A binder for this protein has to settle on a surface that mixes opposite charges with grease. Basic side chains stand close to an acidic one, so a charge that suits one neighbor may repel the next, and beside them lies a nonpolar patch that offers no polar partner at all. Which side chains can satisfy both halves at once?

The target is alpha-soluble NSF attachment protein (alpha-SNAP), which helps the ATPase NSF take apart spent SNARE complexes. Every structure and binding outcome described here is computed by a predictive model, not measured in a laboratory.

The target chain, possibly one domain of the protein: MDSTLLKYSAKDHFFKAALCHFCVDMLNAKLAVQKYEEMFPAFSDSRECKLVKKLLDAYEEQNVDAYTDSVKEFDSISRLDQWLTTMLPRIKKTIQEDESDLR

The starting binder, a nanobody: QVKLEESGGGLVQAGGSLRLSCAASGSISLIDRMGWFRQAPGKEREFVADILPSNGITYYADSVKGRFTIYRDNYKNTVYLQMNSLKPEDTAVYYCNARDLDDFKDYWGQGTQVTVSS

Co-folded model of the target and the binder:
């Protein structure tokens, strides 16, 4: 079960699944990433996993600019698909709503 | 709040050339990538080429590599698509696209028809 096609499909699947958890809350996303890295160690080195970790860090620091910059960097190499351009702003909005509530 | 105005489409014989232009106006400092898609009758819209304004890096679909060239005029906020060695399968409506990743928005032009006859 170690075909190149299966590994490629698995990393994209884990990426989008982690982002779905992120839409629920940040802790769920952190736990999901840890689980996926244990299940599929190659995921840890992927650009996708690295992006999710950067977004988690930006979210934790409430740093909207770092979030956006990380997305722009990823898009510059691998153009985001429509699913991602729908999901990523949903997560970003929760950072901005928290900032609004503090004011 | 970005407006895209396309021009340069038309009818050309196979092996010929056309140059498409797309002028951007409005909040153009927000554009992270700008380029071209096309849609042939009965097919889905497909990526052709784009350019990243910040560093000038370009990307091409495999089907057009070596035949099409995308470039930007920094002074006019205009992106051009030089299409050489045109084939009948290049016949499509060509749409200019600009992507703003601060707001996660794609802007589209009205489209310009390119028809390549044998």
């Amino acid at each position: 079960m170690d075909s190149t096609l299966l590994k490629y499909s698995a990393k994209d699947h884990f990426f989008k699944a982690a982002l779905c958890h992120f839409c629920v809350d940040m802790l769920n996303a952190k736990l999901a990433v840890q689980k996926y890295e244990e299940m599929f160690p190659a995921f840890s080195d992927s650009r996708e996993c690295k992006l999710v970790k950067k977004l988690l860090d930006a979210y934790e620091e409430q740093n909207v600019d770092a979030y956006t910059d990380s997305v722009k960097e990823f898009d510059s190499i691998s153009r985001l698909d429509q699913w991602l351009t729908t999901m990523l702003p949903r997560i970003k909005k929760t950072i901005q709503e928290d900032e609004s509530d503090l004011r | 709040q970005v407006k895209l105005e396309e021009s340069g489409g038309g009818l050309v014989q196979a092996g010929g050339s056309l140059r498409l232009s797309c002028a951007a106006s409005g909040s153009i400092s927000l554009i992270d990538r700008m380029g071209w898609f096309r849609q042939a009758p009965g097919k889905e819209r497909e990526f052709v080429a784009d350019i990243l304004p910040s560093n000038g890096i370009t990307y091409y679909a495999d089907s057009v590599k070596g035949r099409f060239t995308i470039y930007r005029d920094n002074y006019k906020n205009t992106v051009y698509l030089q299409m050489n060695s045109l084939k009948p399968e290049d016949t499509a409506v060509y749409y200019c696209n600009a992507r703003d990743l601060d707001d996660f928005k794609d802007y589209w032009g009205q489209g310009t028809q390119v028809t390549v006859s044998s």

Residues are numbered sequentially along each chain. The target's charged group is Lys72, Asp75, Arg79 and Lys92; its nonpolar patch includes Val71, Leu88 and Pro89. In the starting model, the binder meets them with its three variable loops, CDR1 to CDR3, and a little framework.

What happens when two CDR2 side chains are trimmed, with Leu52 to Ser and Ile57 to Ala? This candidate is predicted to bind far more weakly, so the starting design stays. Leu52 packs on the target's Ser76, while Ile57 has no steady target contact. The model no longer places the binder reliably, so new contacts can't be read. Lost nonpolar bulk may contribute, but the two edits can't be separated.

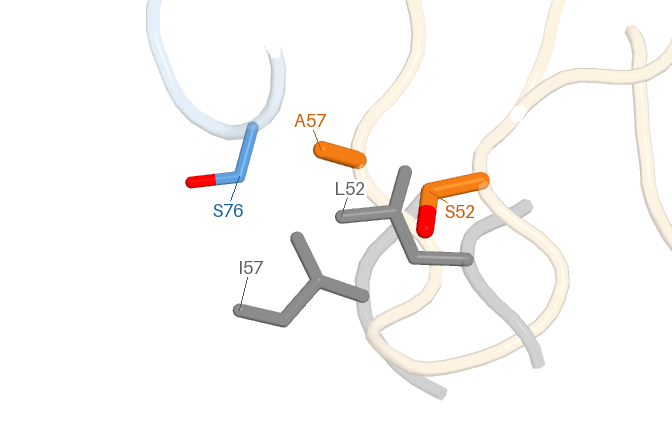
Leu52 to Ser and Ile57 to Ala, with the old side chains gray, the new ones orange and the target's Ser76 blue. Dashes in these pictures mark polar contacts in a single prediction; the text follows the consensus of the predictions, so the two can differ.

Can CDR2 do without its tyrosine, with Tyr59 to Pro? It is predicted to bind more weakly, and the edit is dropped. The Tyr59 side chain hydrogen-bonds to the backbone of the target's Ser76; Pro59 has no steady contact. Proline's side chain has no polar group to replace that bond, which is probably part of the cost, even though the binder's Arg33 gains packing on Asp75.

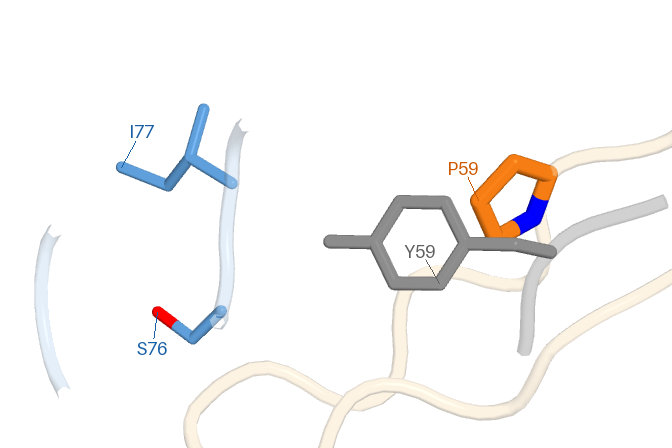
Tyr59 to Pro, beside the target's Ser76 and Ile77.

Does the shape of a nonpolar side chain matter in CDR2, with Leu52 to Ile? The prediction is about the same as for the best design so far, and the edit is not kept. Both side chains pack on the target's Ser76. They are equally large and equally nonpolar, which plausibly explains the tie.

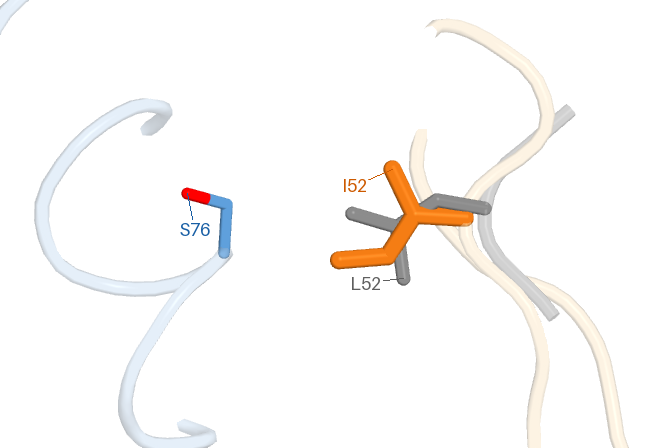
Leu52 to Ile, beside the target's Ser76.

What if the paratope turns more basic, with Asp32 to Lys in CDR1 and Asn97 to Lys, Arg99 to Lys and Leu101 to His in CDR3? The candidate is predicted to bind far more weakly and is set aside. Before the edits, Asp32 forms a salt bridge with the target's Lys72, Asn97 hydrogen-bonds to Arg79, Arg99 pairs with Asp75, and Leu101 packs on Lys72 and Asp75. Afterward the binder has no dependable placement. Putting Lys32 where an acid faced Lys72 likely invites repulsion, though the four edits share the blame.

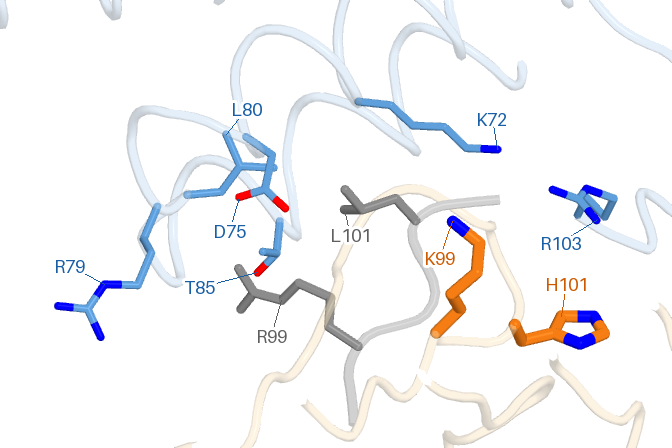
Arg99 to Lys and Leu101 to His, with target residues including Lys72, Asp75, Arg79 and Leu80.

Can an edit that touches nothing on the target matter, with Met34 to Ile in CDR1? This one is predicted to bind more tightly, and Ile34 is carried forward. Neither side chain has a steady target contact, and no other contact changes. The contacts therefore don't explain the gain.

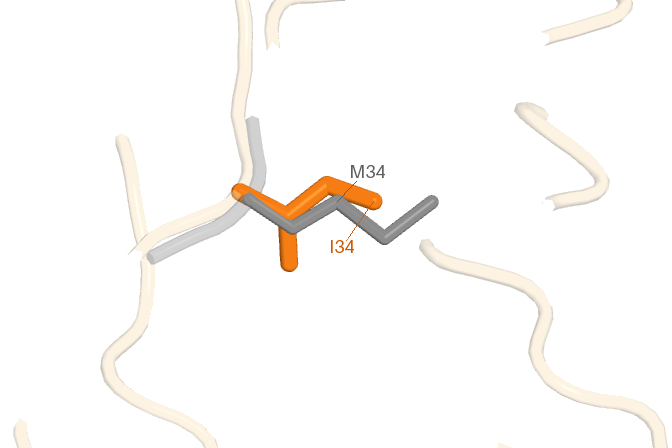
Met34 to Ile, with no target residue close enough to be drawn.

How does the new best design so far respond to Tyr59 to Arg in CDR2 together with Leu101 to Ile, Phe104 to Leu and Asp106 to Asn in CDR3? It is predicted to bind far more weakly, and none of the four is kept. Phe104 packs on the target's Val71, Thr85, Leu88 and Pro89, and Asp106 forms a salt bridge with Arg79. Leucine is smaller than phenylalanine and asparagine carries no charge, so both regions may lose hold, but the new placement is too uncertain to show which edit matters most.

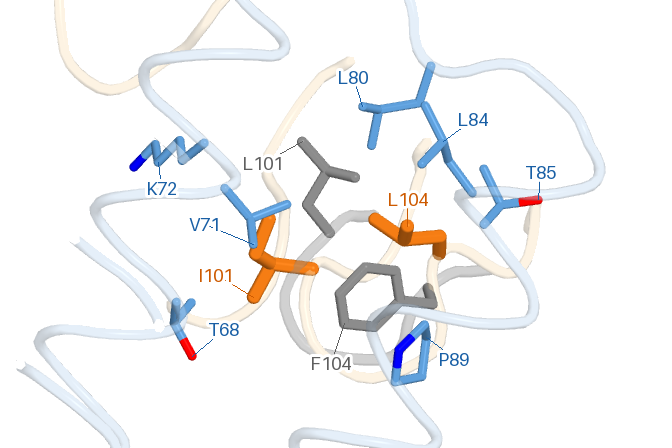
Phe104 to Leu and Leu101 to Ile, among target residues including Val71, Lys72, Thr85 and Pro89.

What if charge and bulk are removed together, with Arg33 to Ser in CDR1, Asp50 to Asn and Leu52 to Asn in CDR2, and Phe104 to Leu in CDR3? The prediction is again far weaker binding, and the best design so far stands. Arg33 had paired with the target's Asp75, and Asp50 with Arg79. Neither Ser33 nor Asn50 carries a charge to restore those pairs, a likely handicap, but with no reliable pose the four effects stay tangled.

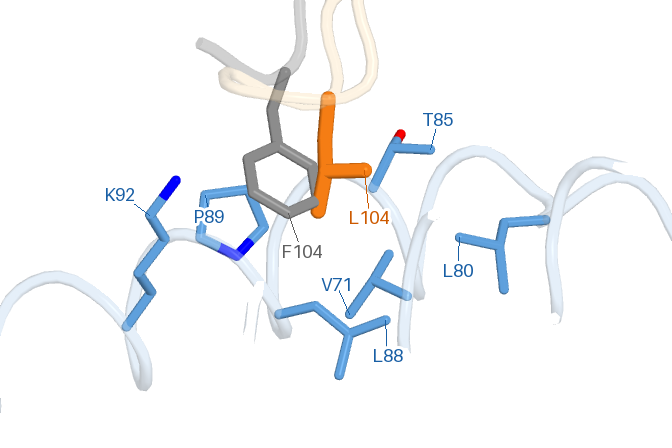
Phe104 to Leu, with target residues including Val71, Leu88 and Pro89.

Does Leu52 to Ile still make no difference now that Ile34 is in place? Here it is predicted to bind more weakly, so Leu52 remains. Ile52 still packs on the target's Ser76, and the framework residue Phe47 even gains packing on Arg79. The contacts offer no reason for the drop; the result warns that a small edit can score differently in a different background.

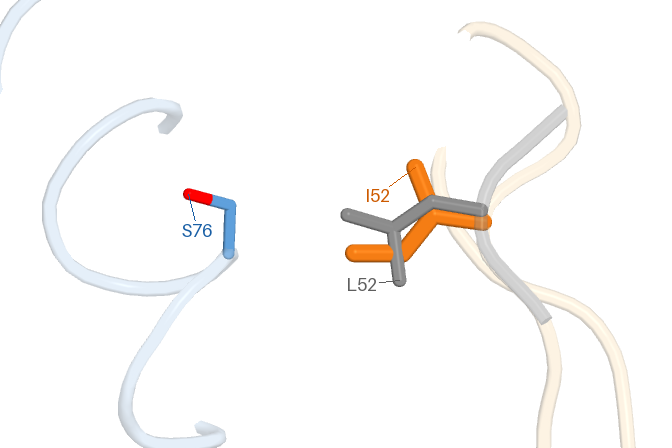
Leu52 to Ile, beside the target's Ser76.

Can the binder give up three acids, with Asp32 to Ser, Asp50 to Gly and Asp106 to Gly, while Asn97 becomes Phe? This candidate is predicted to bind far more weakly and is not adopted. Asp32 pairs with the target's Lys72, while Asp50 and Asp106 pair with Arg79. Removing three negative charges that face basic residues probably hurts, although Asn97 to Phe changes at the same time and the binder's new position is unclear.

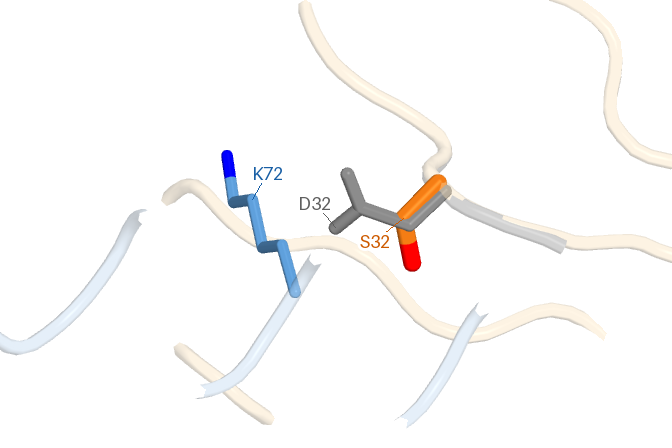
Asp32 to Ser, the variant laid onto the earlier design's pose, near the target's Lys72.

Is positive charge alone enough in CDR1, with Arg33 to Lys? No: it is predicted to bind far more weakly, and Arg33 stays. Lys33 keeps both the salt bridge to the target's Asp75 and the hydrogen bond to its backbone. What disappears is Arg33's packing on Arg79, along with Leu52's packing on Ser76. As the only edit, it suggests that arginine's broader, flatter end group matters here as well as its charge.

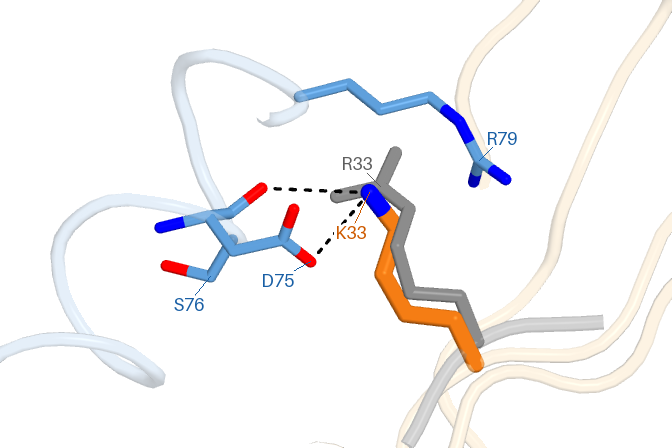
Arg33 to Lys, beside the target's Asp75, Ser76 and Arg79.

What do Leu52 to Ile and Asn97 to Ser do as a pair? They are predicted to bind far more weakly, and neither is kept. Ile52 still packs on the target's Ser76, but Ser97 has no steady contact where Asn97 hydrogen-bonded to Arg79, and Asp106 loses its salt bridge to Arg79. Serine's shorter side chain may fall short of Arg79, though the pair doesn't isolate that effect.

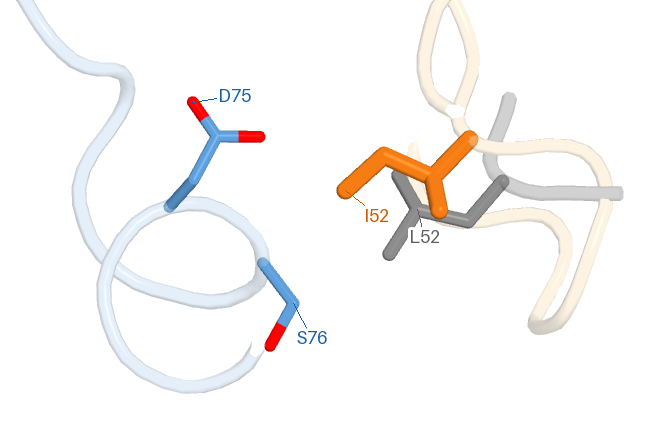
Leu52 to Ile, beside the target's Asp75 and Ser76.

What about two positions without steady target contacts, with Leu30 to Ser in CDR1 and Asp103 to Tyr in CDR3? The pair is predicted to bind more tightly, and both edits join the best design so far. Ser30 and Tyr103 make no steady contact either, and Phe104 loses its packing on the target's Thr85. The contacts don't account for the improvement, nor do they show which edit supplies it.

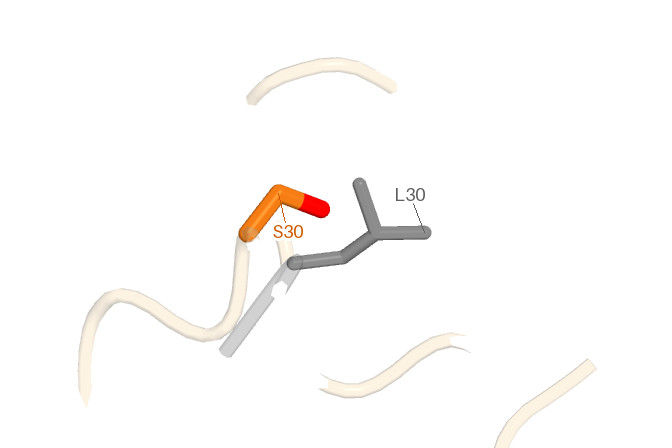
Leu30 to Ser, with no target residue close enough to be drawn.

Can nonpolar groups replace polar ones, with Tyr59 to Phe, Arg99 to Lys, Asp102 to Val and Asp106 to Leu? The candidate is predicted to bind far more weakly and is rejected. Phe59 packs on the target's Arg79 and Val102 on Thr68, and Val102's backbone keeps the hydrogen bond to Lys92. Against that, Lys99 loses the salt bridge to Asp75 and scarcely meets Thr85, while the salt bridges from Asp102 to Lys72 and Asp106 to Arg79 vanish. The new nonpolar contacts probably don't repay the lost charge pairs, taken together.

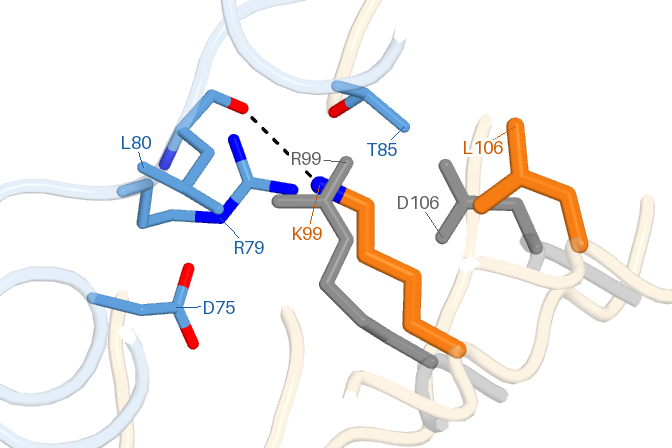
Arg99 to Lys and Asp106 to Leu, beside the target's Asp75, Arg79, Leu80 and Thr85.

What if bulk is moved around, with Leu52 to Phe, Tyr59 to Arg, Arg99 to Met and Phe104 to Leu? Binding is predicted to be far weaker, and all four are discarded. Arg99 pairs with the target's Asp75 and also hydrogen-bonds to the backbone of Leu80; methionine has no charge with which to keep that pairing. This is a plausible weakness, but no trustworthy pose remains to separate it from the other three edits.

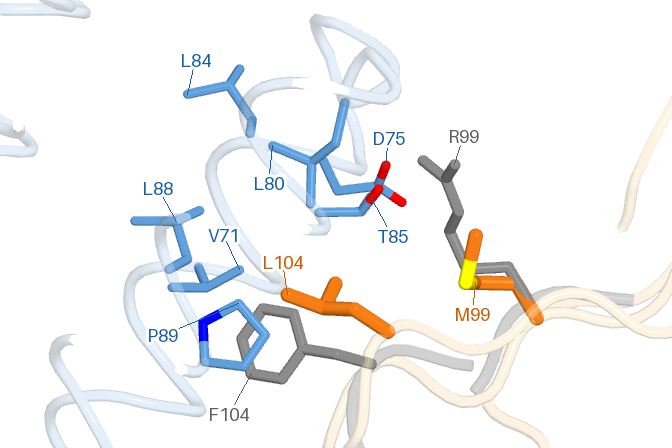
Phe104 to Leu and Arg99 to Met, with target residues including Val71, Asp75, Leu80 and Leu88.

And Tyr59 to Lys with Leu101 to His? This pair, too, is predicted to bind far more weakly, leaving the best design so far unchanged. Leu101 packs on the target's Lys72 and Asp75, and histidine is more polar, so it may suit that packing less well. Lys59 could be equally responsible, since the model can't settle where the binder sits.

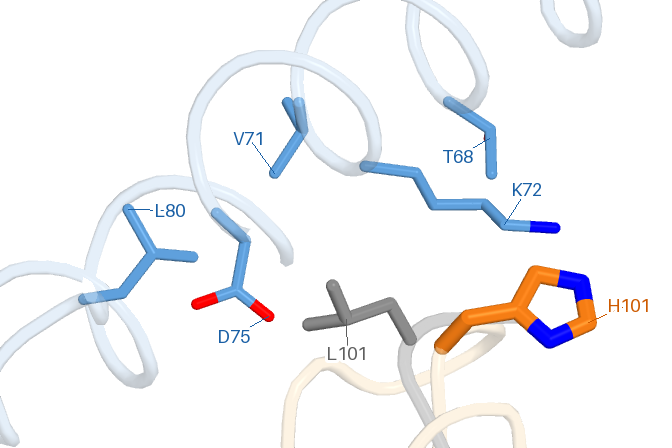
Leu101 to His, with target residues including Val71, Lys72, Asp75 and Leu80.

What follows from Arg99 to Lys with Leu101 to Asp, which places an acid near the target's own Asp75? The candidate is predicted to bind far more weakly, and neither edit is retained. Asp101 may be repelled by Asp75, whereas Leu101 packed against it without charge. Lys99 could have contributed as well, and the placement is too doubtful to decide.

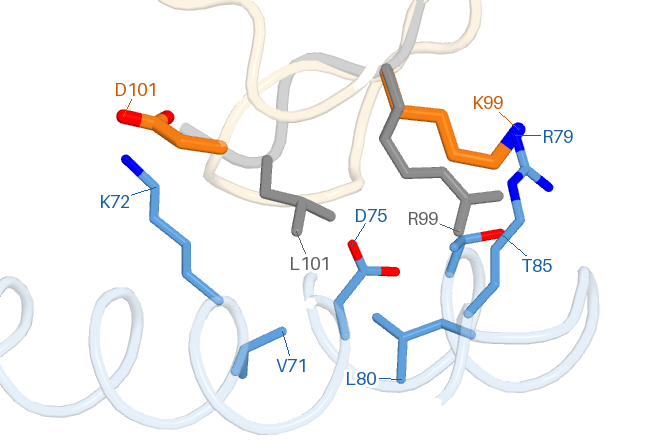
Arg99 to Lys and Leu101 to Asp, the variant laid onto the earlier design's pose, with target residues including Lys72, Asp75 and Arg79.

Can four edits work as a set, with Ile31 to Leu in CDR1, Leu52 to Ile and Tyr59 to Pro in CDR2, and Asn97 to Ser in CDR3? The set is predicted to bind more tightly, and all four are carried forward. Several polar contacts go: Tyr59's bond to the target's Ser76, Asn97's to Arg79, the salt bridges from Asp32 to Lys72 and Asp106 to Arg79, and Asp102's backbone bond to Lys92. In return, Arg99 and Leu101 both gain packing on Leu80. That added nonpolar contact may compensate, but the credit belongs to the set, not to any one edit.

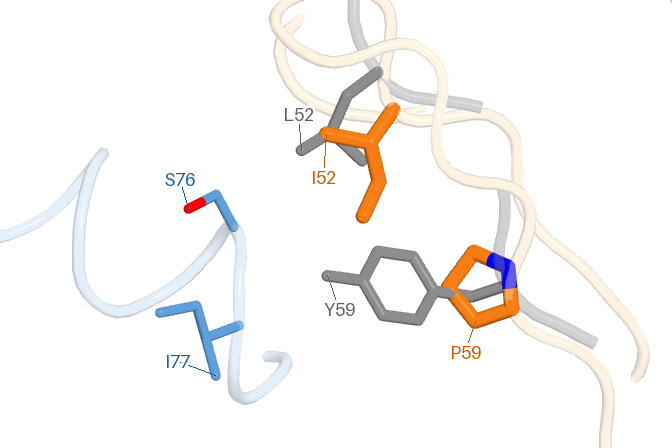
Leu52 to Ile and Tyr59 to Pro, beside the target's Ser76 and Ile77.

Finally, does an aromatic ring serve in place of a charge, with Arg33 to Tyr and Ser97 to Thr? It is predicted to bind far more weakly, and the best design so far holds. Arg33 pairs with the target's Asp75 and packs on Arg79; tyrosine lacks the positive charge for that pairing, a likely cause. Ser97 had hardly touched Arg79, but its edit can't be cleared, because the new pose is unreliable.

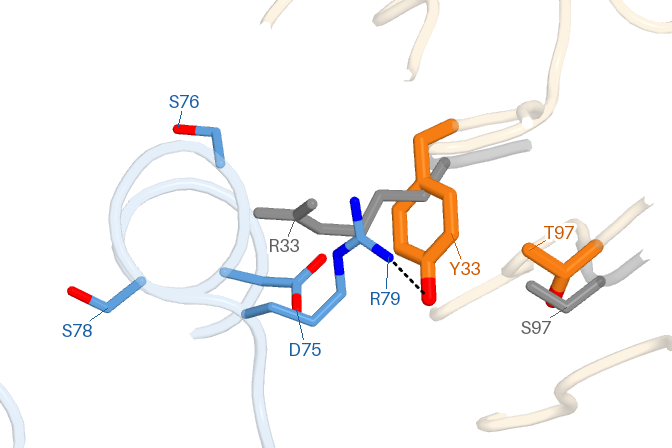
Arg33 to Tyr and Ser97 to Thr, beside the target's Asp75, Ser76, Ser78 and Arg79.

The best design overall is therefore the one with Leu30 to Ser, Ile31 to Leu, Met34 to Ile, Leu52 to Ile, Tyr59 to Pro, Asn97 to Ser and Asp103 to Tyr. It is predicted to bind far more tightly than the start, with a confidently modelled interface.

The final binder: QVKLEESGGGLVQAGGSLRLSCAASGSISSLDRIGWFRQAPGKEREFVADIIPSNGITPYADSVKGRFTIYRDNYKNTVYLQMNSLKPEDTAVYYCSARDLDYFKDYWGQGTQVTVSS

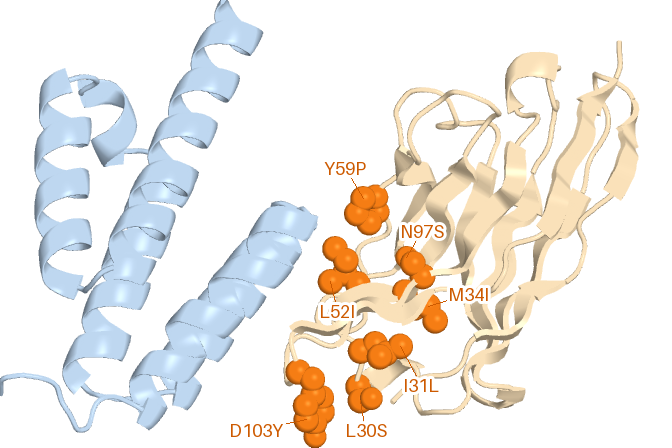
The whole final complex, with the target pale blue, the binder pale orange and the side chains that differ from the start shown as orange spheres.

What does this target want from a binder? The predictions most clearly favor arginine at position 33, where it pairs with the target's Asp75 and packs on Arg79; lysine alone is a large setback. They also favor keeping Arg99, which pairs with Asp75 and packs on Leu80, and a nonpolar Leu101 and a full-sized aromatic Phe104 over the nonpolar patch. Every replacement tried at these three positions fares far worse, but always alongside other edits, so their separate worth is unproven.

Acids suit the basic residues: Asp50 facing Arg79, and Asp32 and Asp102 near Lys72. The evidence for them also comes from combined edits, and the final model keeps Asp32's packing without its salt bridge. Asp106 loses its pairing with Arg79 in the best design, so that contact seems dispensable there. Position 52 accepts leucine or isoleucine, depending on the background, while Tyr59 and Asn97 can be replaced in the right company. What the predictions advise against is stripping several charged or bulky contacts at once, or setting a like charge against Lys72 or Asp75.